# A nanobody against a 4'-phosphopantetheinyl transferase domain

The surface covered by this nanobody comprised the edge of a β-strand, a neighbouring patch of hydrophobic side chains and a helix near the amino terminus. It belonged to a 4'-phosphopantetheinyl transferase domain-containing protein from Comamonadaceae. Binding was never measured; all structures and outcomes here were computed predictions.

Target sequence: MSRATLQDALQHHFGCDANAVSIETASGNAPVVKVGRQRVHVSFSYEKDWAFIALDMHSPIGIDVTFINHEAEWLEECVRVAKDFLPPAISRKIEGLAGLERATAFAEEWALHEAKLKCMGLPLQEWTSELEVRLSGMRSGSLGDIEGFMVAYARKVN

Starting nanobody: DVQLVESGGGLVQAGGSLRLSCAASGFTISSDLMYWGRQAPGKGREWVSGIFDSLGIMAYASSVKGRFTISRDNAKNTLYLQMNNLKPEDTALYYCARRVTEGGKTRTYWGQGTQVTVSS

Predicted structure:
């Protein structure tokens, strides 16, 4: 996402002048975004033809976009990926589905999981009870199928 | 009565800018998913940019990222698309859309559109 587009989006979203928006970049770090003296939490997700921006003034936010892939080879592979990285109840649900239903369920659950990881600043890692605790207490949801992609978000709850 | 009325289209030279407006009535834009789409002659409908109300989420097609900015003015109940560095391939009928989920079903309402023509 270009700096100019992010700048413009922030000005319109918050109804403020250009000089109230500060975007600082540093090598190897996420940009620091401020409106006035207030830090704005941002998350980005890119997929093939789309760029998504999520903003929150008060708490960390994550967003993820996941392609709904229903190729036969992927339908088998996604079950193995789910078993490694997603909660066991979720991986069992995905395994019990077939075809487009499985592809859609995997994309949604994966987008939700990735959004939570981004919100917490955690790398992708195999599912554990410790990870379950670290990802608890979040408000998350799906924006549904947008042009063949599942879009999900997560933010911390007070 | 739900209505979406686009304006701001026109003829512009490549490299120029236009700002499209979508005046909404019969509902409040701050509570709904709103987006811009476009349709060039002889082509299918293309999703351009969306804004997902109070969630603070905005989206752009890769073909327009860095050039187009979606925004809204809740006081005027109006959705905007600022289009900069316009190219001939941006020539299309631009329409705004409202996506509503009711009872688990999703419906989309479209405006009539405003023509944008970019000359070289």
């Amino acid at each position: 996402m270009s700096r100019a587009t992010l700048q413009d989006a922030l000005q319109h979203h918050f109804g403020c002048d250009a000089n109230a928006v500060s975007i600082e970049t540093a090598s190897g770090n996420a940009p620091v975004v401020k409106v006035g003296r207030q830090r704005v939490h941002v998350s980005f997700s890119y997929e093939k033809d789309w760029a998504f921006i999520a903003l929150d003034m008060h708490s960390p936010i994550g967003i993820d976009v996941t392609f709904i892939n229903h190729e036969a080879e992927w339908l088998e592979e996604c079950v193995r990926v789910a078993k490694d990285f997603l909660p066991p109840a979720i991986s069992r649900k995905i395994e019990g589905l077939a075809g487009l239903e499985r592809a859609t369920a995997f994309a949604e659950e994966w987008a939700l999981h990735e959004a939570k990881l981004k919100c917490m600043g955690l790398p992708l890692q195999e599912w554990t009870s410790e990870l379950e605790v670290r990802l608890s207490g979040m408000r998350s949801g799906s924006l549904g199928d947008i042009e063949g992609f599942m879009v999900a978000y997560a933010r911390k709850v007070n | 009565d739900v209505q979406l009325v686009e304006s701001g289209g026109g003829l512009v030279q490549a490299g120029g800018s236009l700002r499209l407006s979508c005046a909404a009535s019969g509902f409040t834009i701050s509570s709904d998913l709103m987006y811009w789409g476009r349709q060039a002659p002889g082509k299918g409908r293309e999703w351009v940019s969306g804004i997902f109300d109070s969630l603070g989420i905005m989206a752009y097609a890769s073909s327009v990222k860095g050039r187009f900015t979606i925004s809204r003015d809740n006081a005027k109940n109006t959705l905007y698309l600022q289009m900069n560095n316009l190219k001939p391939e941006d020539t299309a009928l631009y329409y705004c859309a409202r996506r509503v989920t009711e009872g688990g079903k999703t419906r989309t309402y479209w405006g009539q559109g405003t023509q944008v023509t970019v000359s070289s």

Residues were numbered sequentially along each chain, without an antibody scheme. At the start, the binder's second complementarity-determining region (CDR2) and adjoining framework ran alongside the target strand, with binder Gly56, Met58, Tyr60 and Ser62 making backbone hydrogen bonds to target Leu55, Ile53, Ala51 and Asp49, respectively. Every change was made in the binder, and each design was built on and compared with the baseline, the best design so far.

## CDR2 between the helix and the sheet

The first design, Met58Tyr, replaced a methionine that rested against target Leu55. When introduced into this binder, the change was predicted to improve binding. Tyr58 kept the existing contacts, reached Ala9, His12 and His13 on the target helix, and hydrogen-bonded to His13, although binder Tyr60 lost touch with target Ile53. The ring probably helped by spanning the space between strand and helix. This design became the baseline.

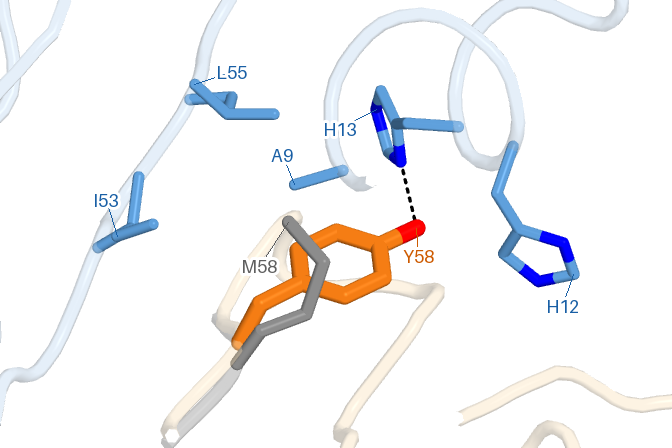
Met58Tyr, with the old side chain in gray, the new one in orange, and target Ala9, His12, His13, Ile53 and Leu55 in blue. Here and below, any dashes link polar atoms that lie close in one sampled model; the text counts only contacts that most of the models share.

Ile57Val shortened a side chain lying among target Ala54, Ile63, Leu143 and Tyr153. Relative to the baseline, it made the modelled interaction weaker. Valine touched only target Ala54 and Ile61, and nearby hydrogen bonds to target His13, Leu55 and Arg155 disappeared. Underfilling the hydrophobic patch may have shifted the loop, and isoleucine was retained.

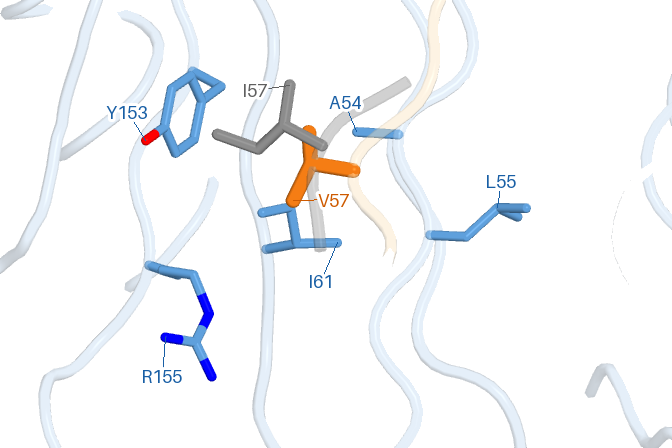
Ile57Val, with the old binder laid onto the new pose, near target Ala54, Leu55, Ile61, Tyr153 and Arg155.

Asp53Leu removed a carboxylate that hydrogen-bonded to target His13. Predicted affinity showed no real departure from the baseline. Leucine only grazed His13, while binder Trp47 and Tyr58 lost contact with target Phe52 and His12, respectively. The aspartate's bond apparently contributed little, and the change was not kept.

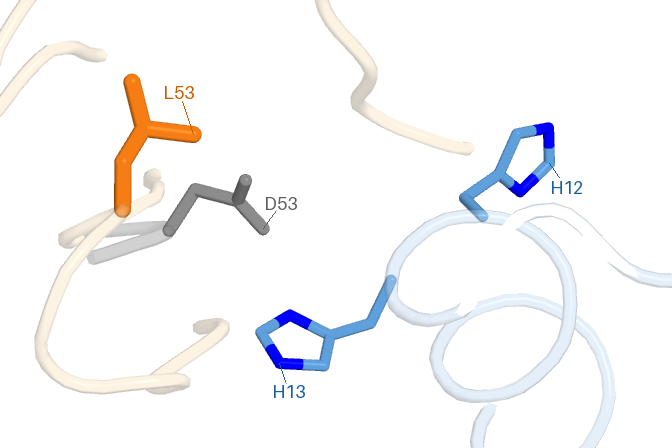
Asp53Leu beside target His12 and His13.

Ala59Val enlarged a residue that faced target Phe52. In this binder, the change was predicted to impair binding. Valine still met that ring, and new contacts formed elsewhere, but binder Phe52 and Ile57 both left target Leu143, and Ile57 also left target Ile63. The branched side chain may have disturbed the seating of CDR2, so alanine stayed.

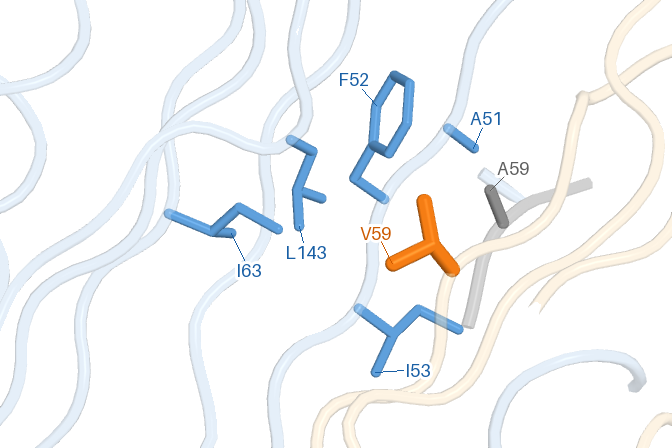
Ala59Val with target Ala51, Phe52, Ile53, Ile63 and Leu143.

## The loops around target Leu143

Thr101Arg lengthened a CDR3 residue that had no consistent contact with the target. Compared with the baseline, it made the computed interaction stronger. Arginine lay against target Gly144, suggesting that its reach extended the interface; its positive charge may also have suited the acidic residues nearby. The change was carried forward.

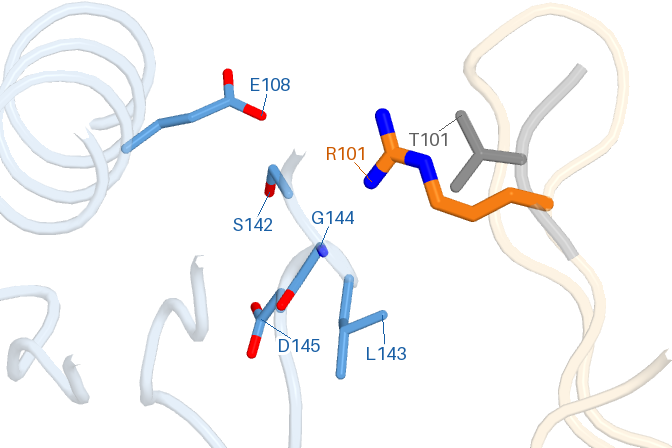
Thr101Arg with target Glu108, Ser142, Leu143, Gly144 and Asp145.

Phe52His exchanged a CDR2 ring that leaned on target Leu143 for a smaller, more polar one. Expected affinity improved over the baseline. Histidine hardly reached Leu143, binder Asp53 lost its bond to target His13, and binder Tyr58 lost contact with target His12. These losses did not explain the gain. His52 joined Tyr58 and Arg101 in the baseline.

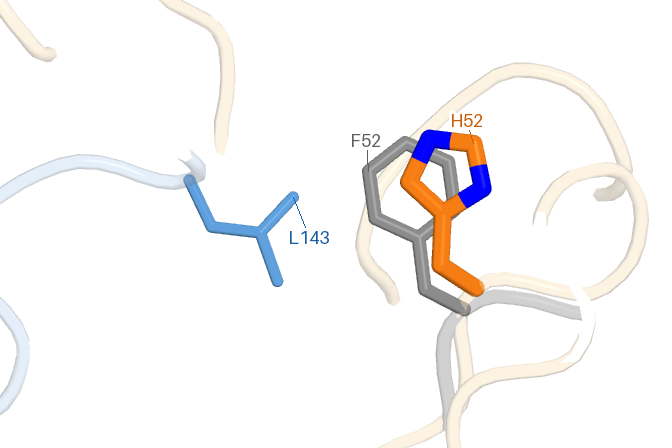
Phe52His beside target Leu143.

## The paired strand and its side chains

Ile57Leu moved the branch point of a side chain that now contacted target Ile63, Leu143 and Tyr153. Once introduced, it impaired predicted binding. Leucine kept Leu143 and Tyr153 but traded Ile63 for target Ala54. Because the two residues are isomers, shape probably mattered here as well as hydrophobicity. The baseline stood.

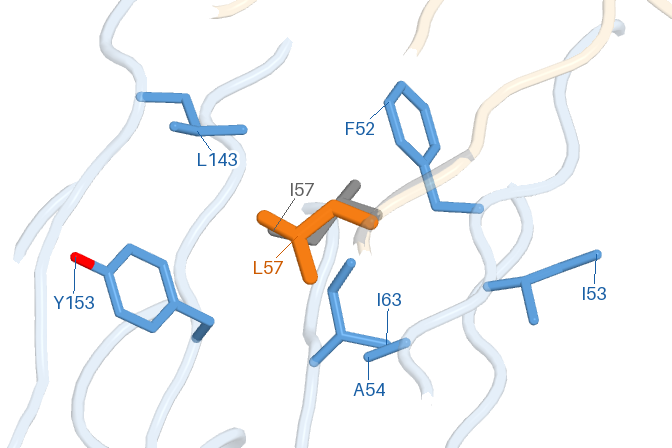
Ile57Leu among target Ala54, Ile63, Leu143 and Tyr153.

Gly56Asp added a charged side chain where glycine made a backbone hydrogen bond to target Leu55. The modelled interaction was weaker than in the baseline. The bond survived and aspartate touched that leucine, so the cost may have come from placing charge against a nonpolar surface or from losing glycine's backbone freedom. The change was dropped.

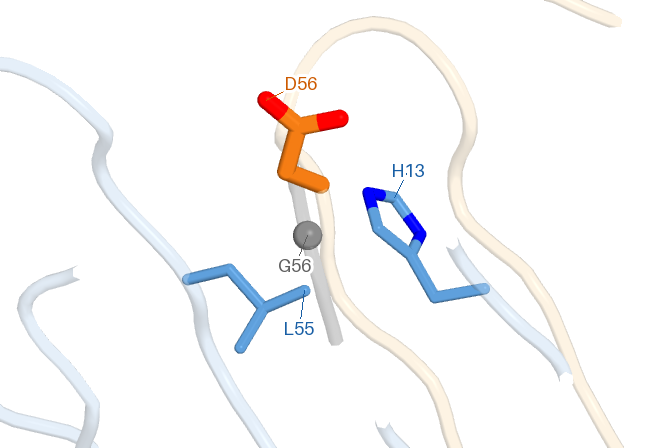
Gly56Asp near target His13 and Leu55.

Ala59Val was then made in the baseline containing His52 and Arg101, where alanine still faced target Phe52. Predicted affinity declined. Valine contacted target Trp50 and Phe52, binder Trp47 gained a backbone hydrogen bond to target Glu147, and binder Arg101 reached target Ser142 and Leu143. The added contacts did not account for the decline, but a loss in both backgrounds suggested that a small residue fitted better. Alanine was kept.

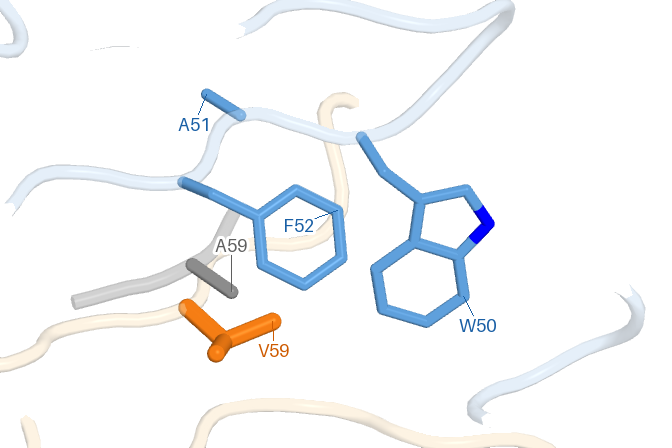
Ala59Val against target Trp50, Ala51 and Phe52.

Tyr58Met restored the original residue in place of a tyrosine that touched target Ala9, His13 and Leu55 and hydrogen-bonded to His13. In this binder, it had essentially no effect on predicted binding. Methionine preserved the packing without hydrogen-bonding to His13, while binder Arg72 and Arg101 gained bonds to the backbone of target His13 and Ser142, respectively. These may have compensated, making tyrosine's earlier advantage dependent on its surroundings. Tyr58 remained in the baseline.

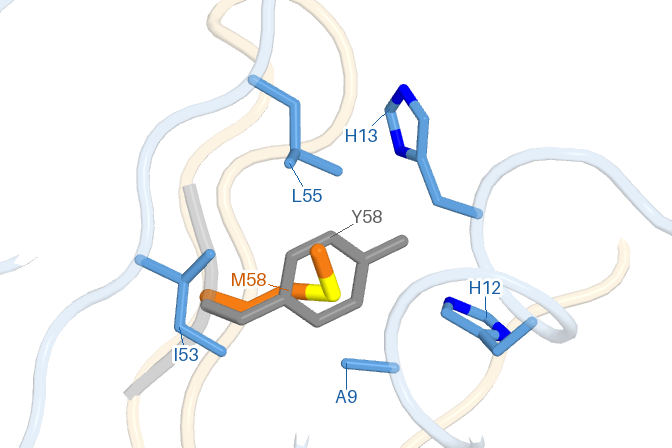
Tyr58Met with target Ala9, His12, His13, Ile53 and Leu55.

Ile57Tyr put an aromatic ring where isoleucine met target Ile63, Leu143 and Tyr153. Relative to the baseline, it made the predicted interaction far weaker. The binder could not be placed reliably, so no new contacts could be assigned. Tyrosine was plausibly too bulky for a site that had also preferred isoleucine to valine and leucine, and it was discarded.

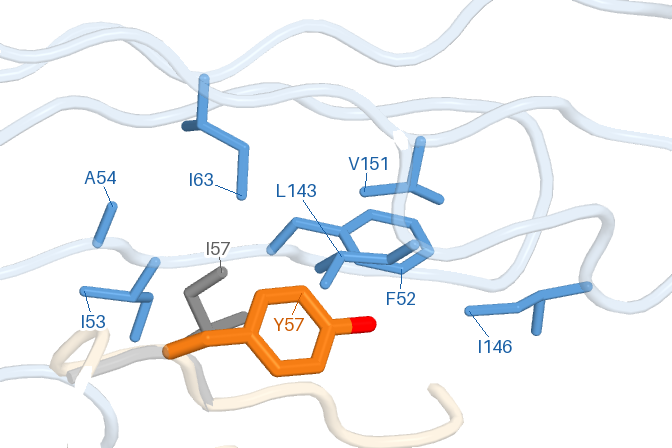
Ile57Tyr with target Phe52, Ala54, Ile63, Leu143, Ile146 and Val151.

Gly56Tyr placed a large, uncharged side chain on the glycine paired with the backbone of target Leu55. Computed affinity fell below the baseline. Tyrosine kept the pairing and touched target His13 and Leu55, and binder Ile57 regained target Ala54. Since aspartate and tyrosine both did worse despite adding contacts, the loop probably favored a conformation most accessible to glycine, which was retained.

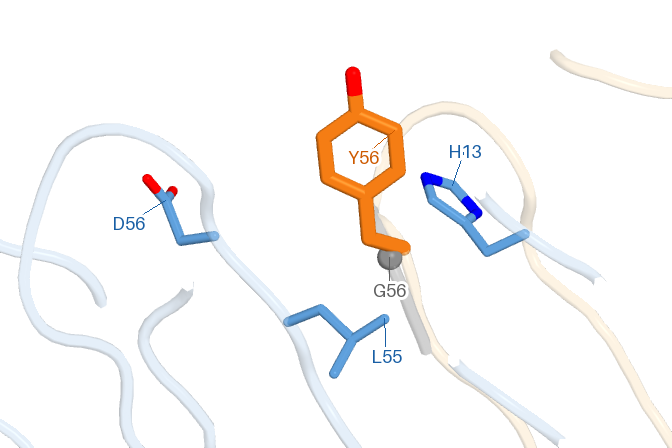
Gly56Tyr near target His13, Leu55 and Asp56.

Tyr58Asp substituted a short acid for the ring that spanned target Ala9, His13 and Leu55. When introduced, it was predicted to impair binding severely. Aspartate held only the backbone bond to target Ile53, and binder Ile57 lost target Leu143, although binder Leu33 gained target Ile146. Packing against both helix and strand, which tyrosine and methionine could each supply, was the likely missing element. The baseline was unchanged.

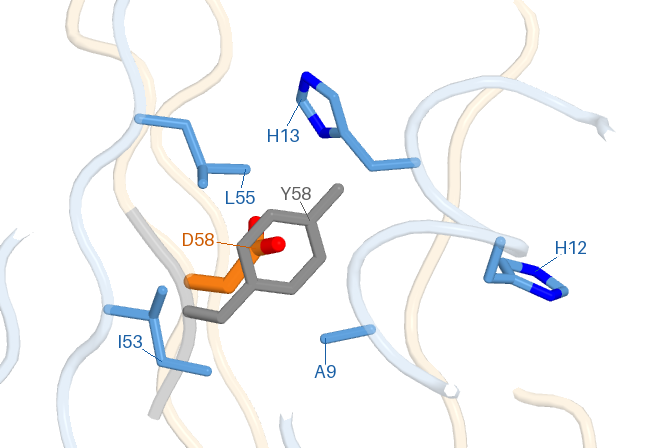
Tyr58Asp with target Ala9, His12, His13, Ile53 and Leu55.

## CDR3 along the target backbone

Arg99Gln removed the charge from a CDR3 residue that hydrogen-bonded to the backbone of target Leu143 and Asp145. The modelled interaction was neither appreciably stronger nor weaker than the baseline. Glutamine made the same bonds, and binder Ile57 and Arg101 picked up target Ala54 and Leu143, respectively. The charge appeared dispensable, but the change was not adopted.

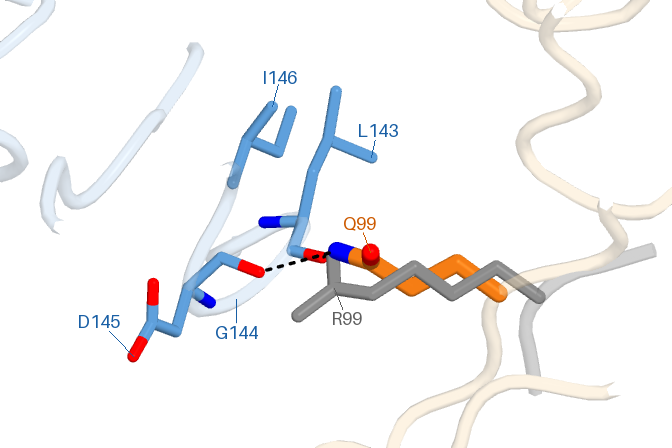
Arg99Gln alongside target Leu143, Gly144, Asp145 and Ile146.

Arg99Met replaced the same arginine, bonded to target Leu143 and Asp145, with a nonpolar residue. Expected affinity stayed about level with the baseline. The hydrogen bonds vanished, but methionine and binder Leu33 settled against target Ile146, and binder Arg101 touched target Leu143. Either packing replaced the bonds or they had contributed little. Arginine stayed.

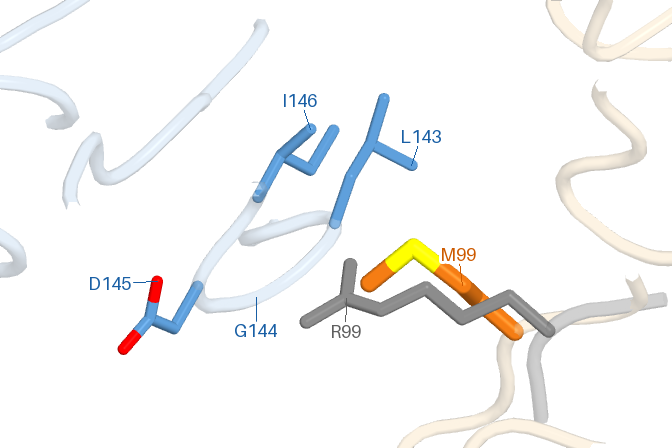
Arg99Met alongside target Leu143, Gly144, Asp145 and Ile146.

## The interface as a whole

The best design combined Met58Tyr, Thr101Arg and Phe52His. It was predicted to bind far better than the starting nanobody, and its interface was modelled with confidence.

Final sequence: DVQLVESGGGLVQAGGSLRLSCAASGFTISSDLMYWGRQAPGKGREWVSGIHDSLGIYAYASSVKGRFTISRDNAKNTLYLQMNNLKPEDTALYYCARRVREGGKTRTYWGQGTQVTVSS

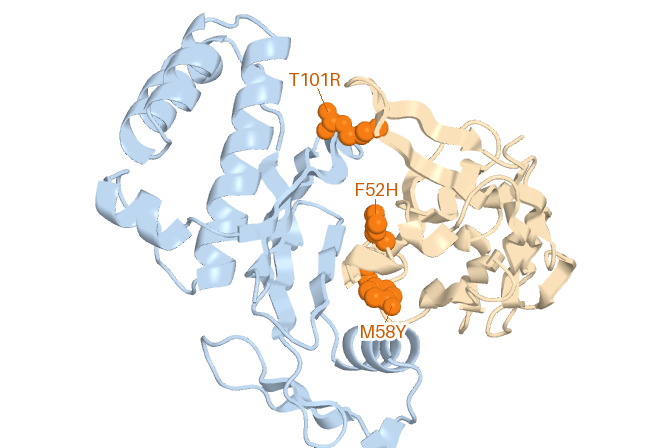
The final complex, with the target in pale blue, the binder in pale orange and the side chains that differ from the start as orange spheres.

In this model, binder Arg101 also formed a salt bridge with target Glu108. The binder's framework contributed too, although it was never varied: Trp47 lay against target Trp50, Ile146 and Glu147, while Tyr60, Gly66, Thr69, Ser71 and Arg72 met the target's amino-terminal helix.

Overall, the predictions favored a binder that paired its backbone with the target strand and fitted side chains closely on either side. That meant isoleucine at binder position 57 for the hydrophobic patch, a large, uncharged residue such as tyrosine or methionine at 58 for the helix, and small flanking residues, glycine at 56 and alanine at 59. They also favored histidine over phenylalanine at 52 and a long, basic arginine at 101, while tolerating the changes tried at 53 and 99. They argued against reshaping Ile57, especially to tyrosine, placing a short acid at 58, or adding bulk at 56 or 59, even where that bulk made new contacts.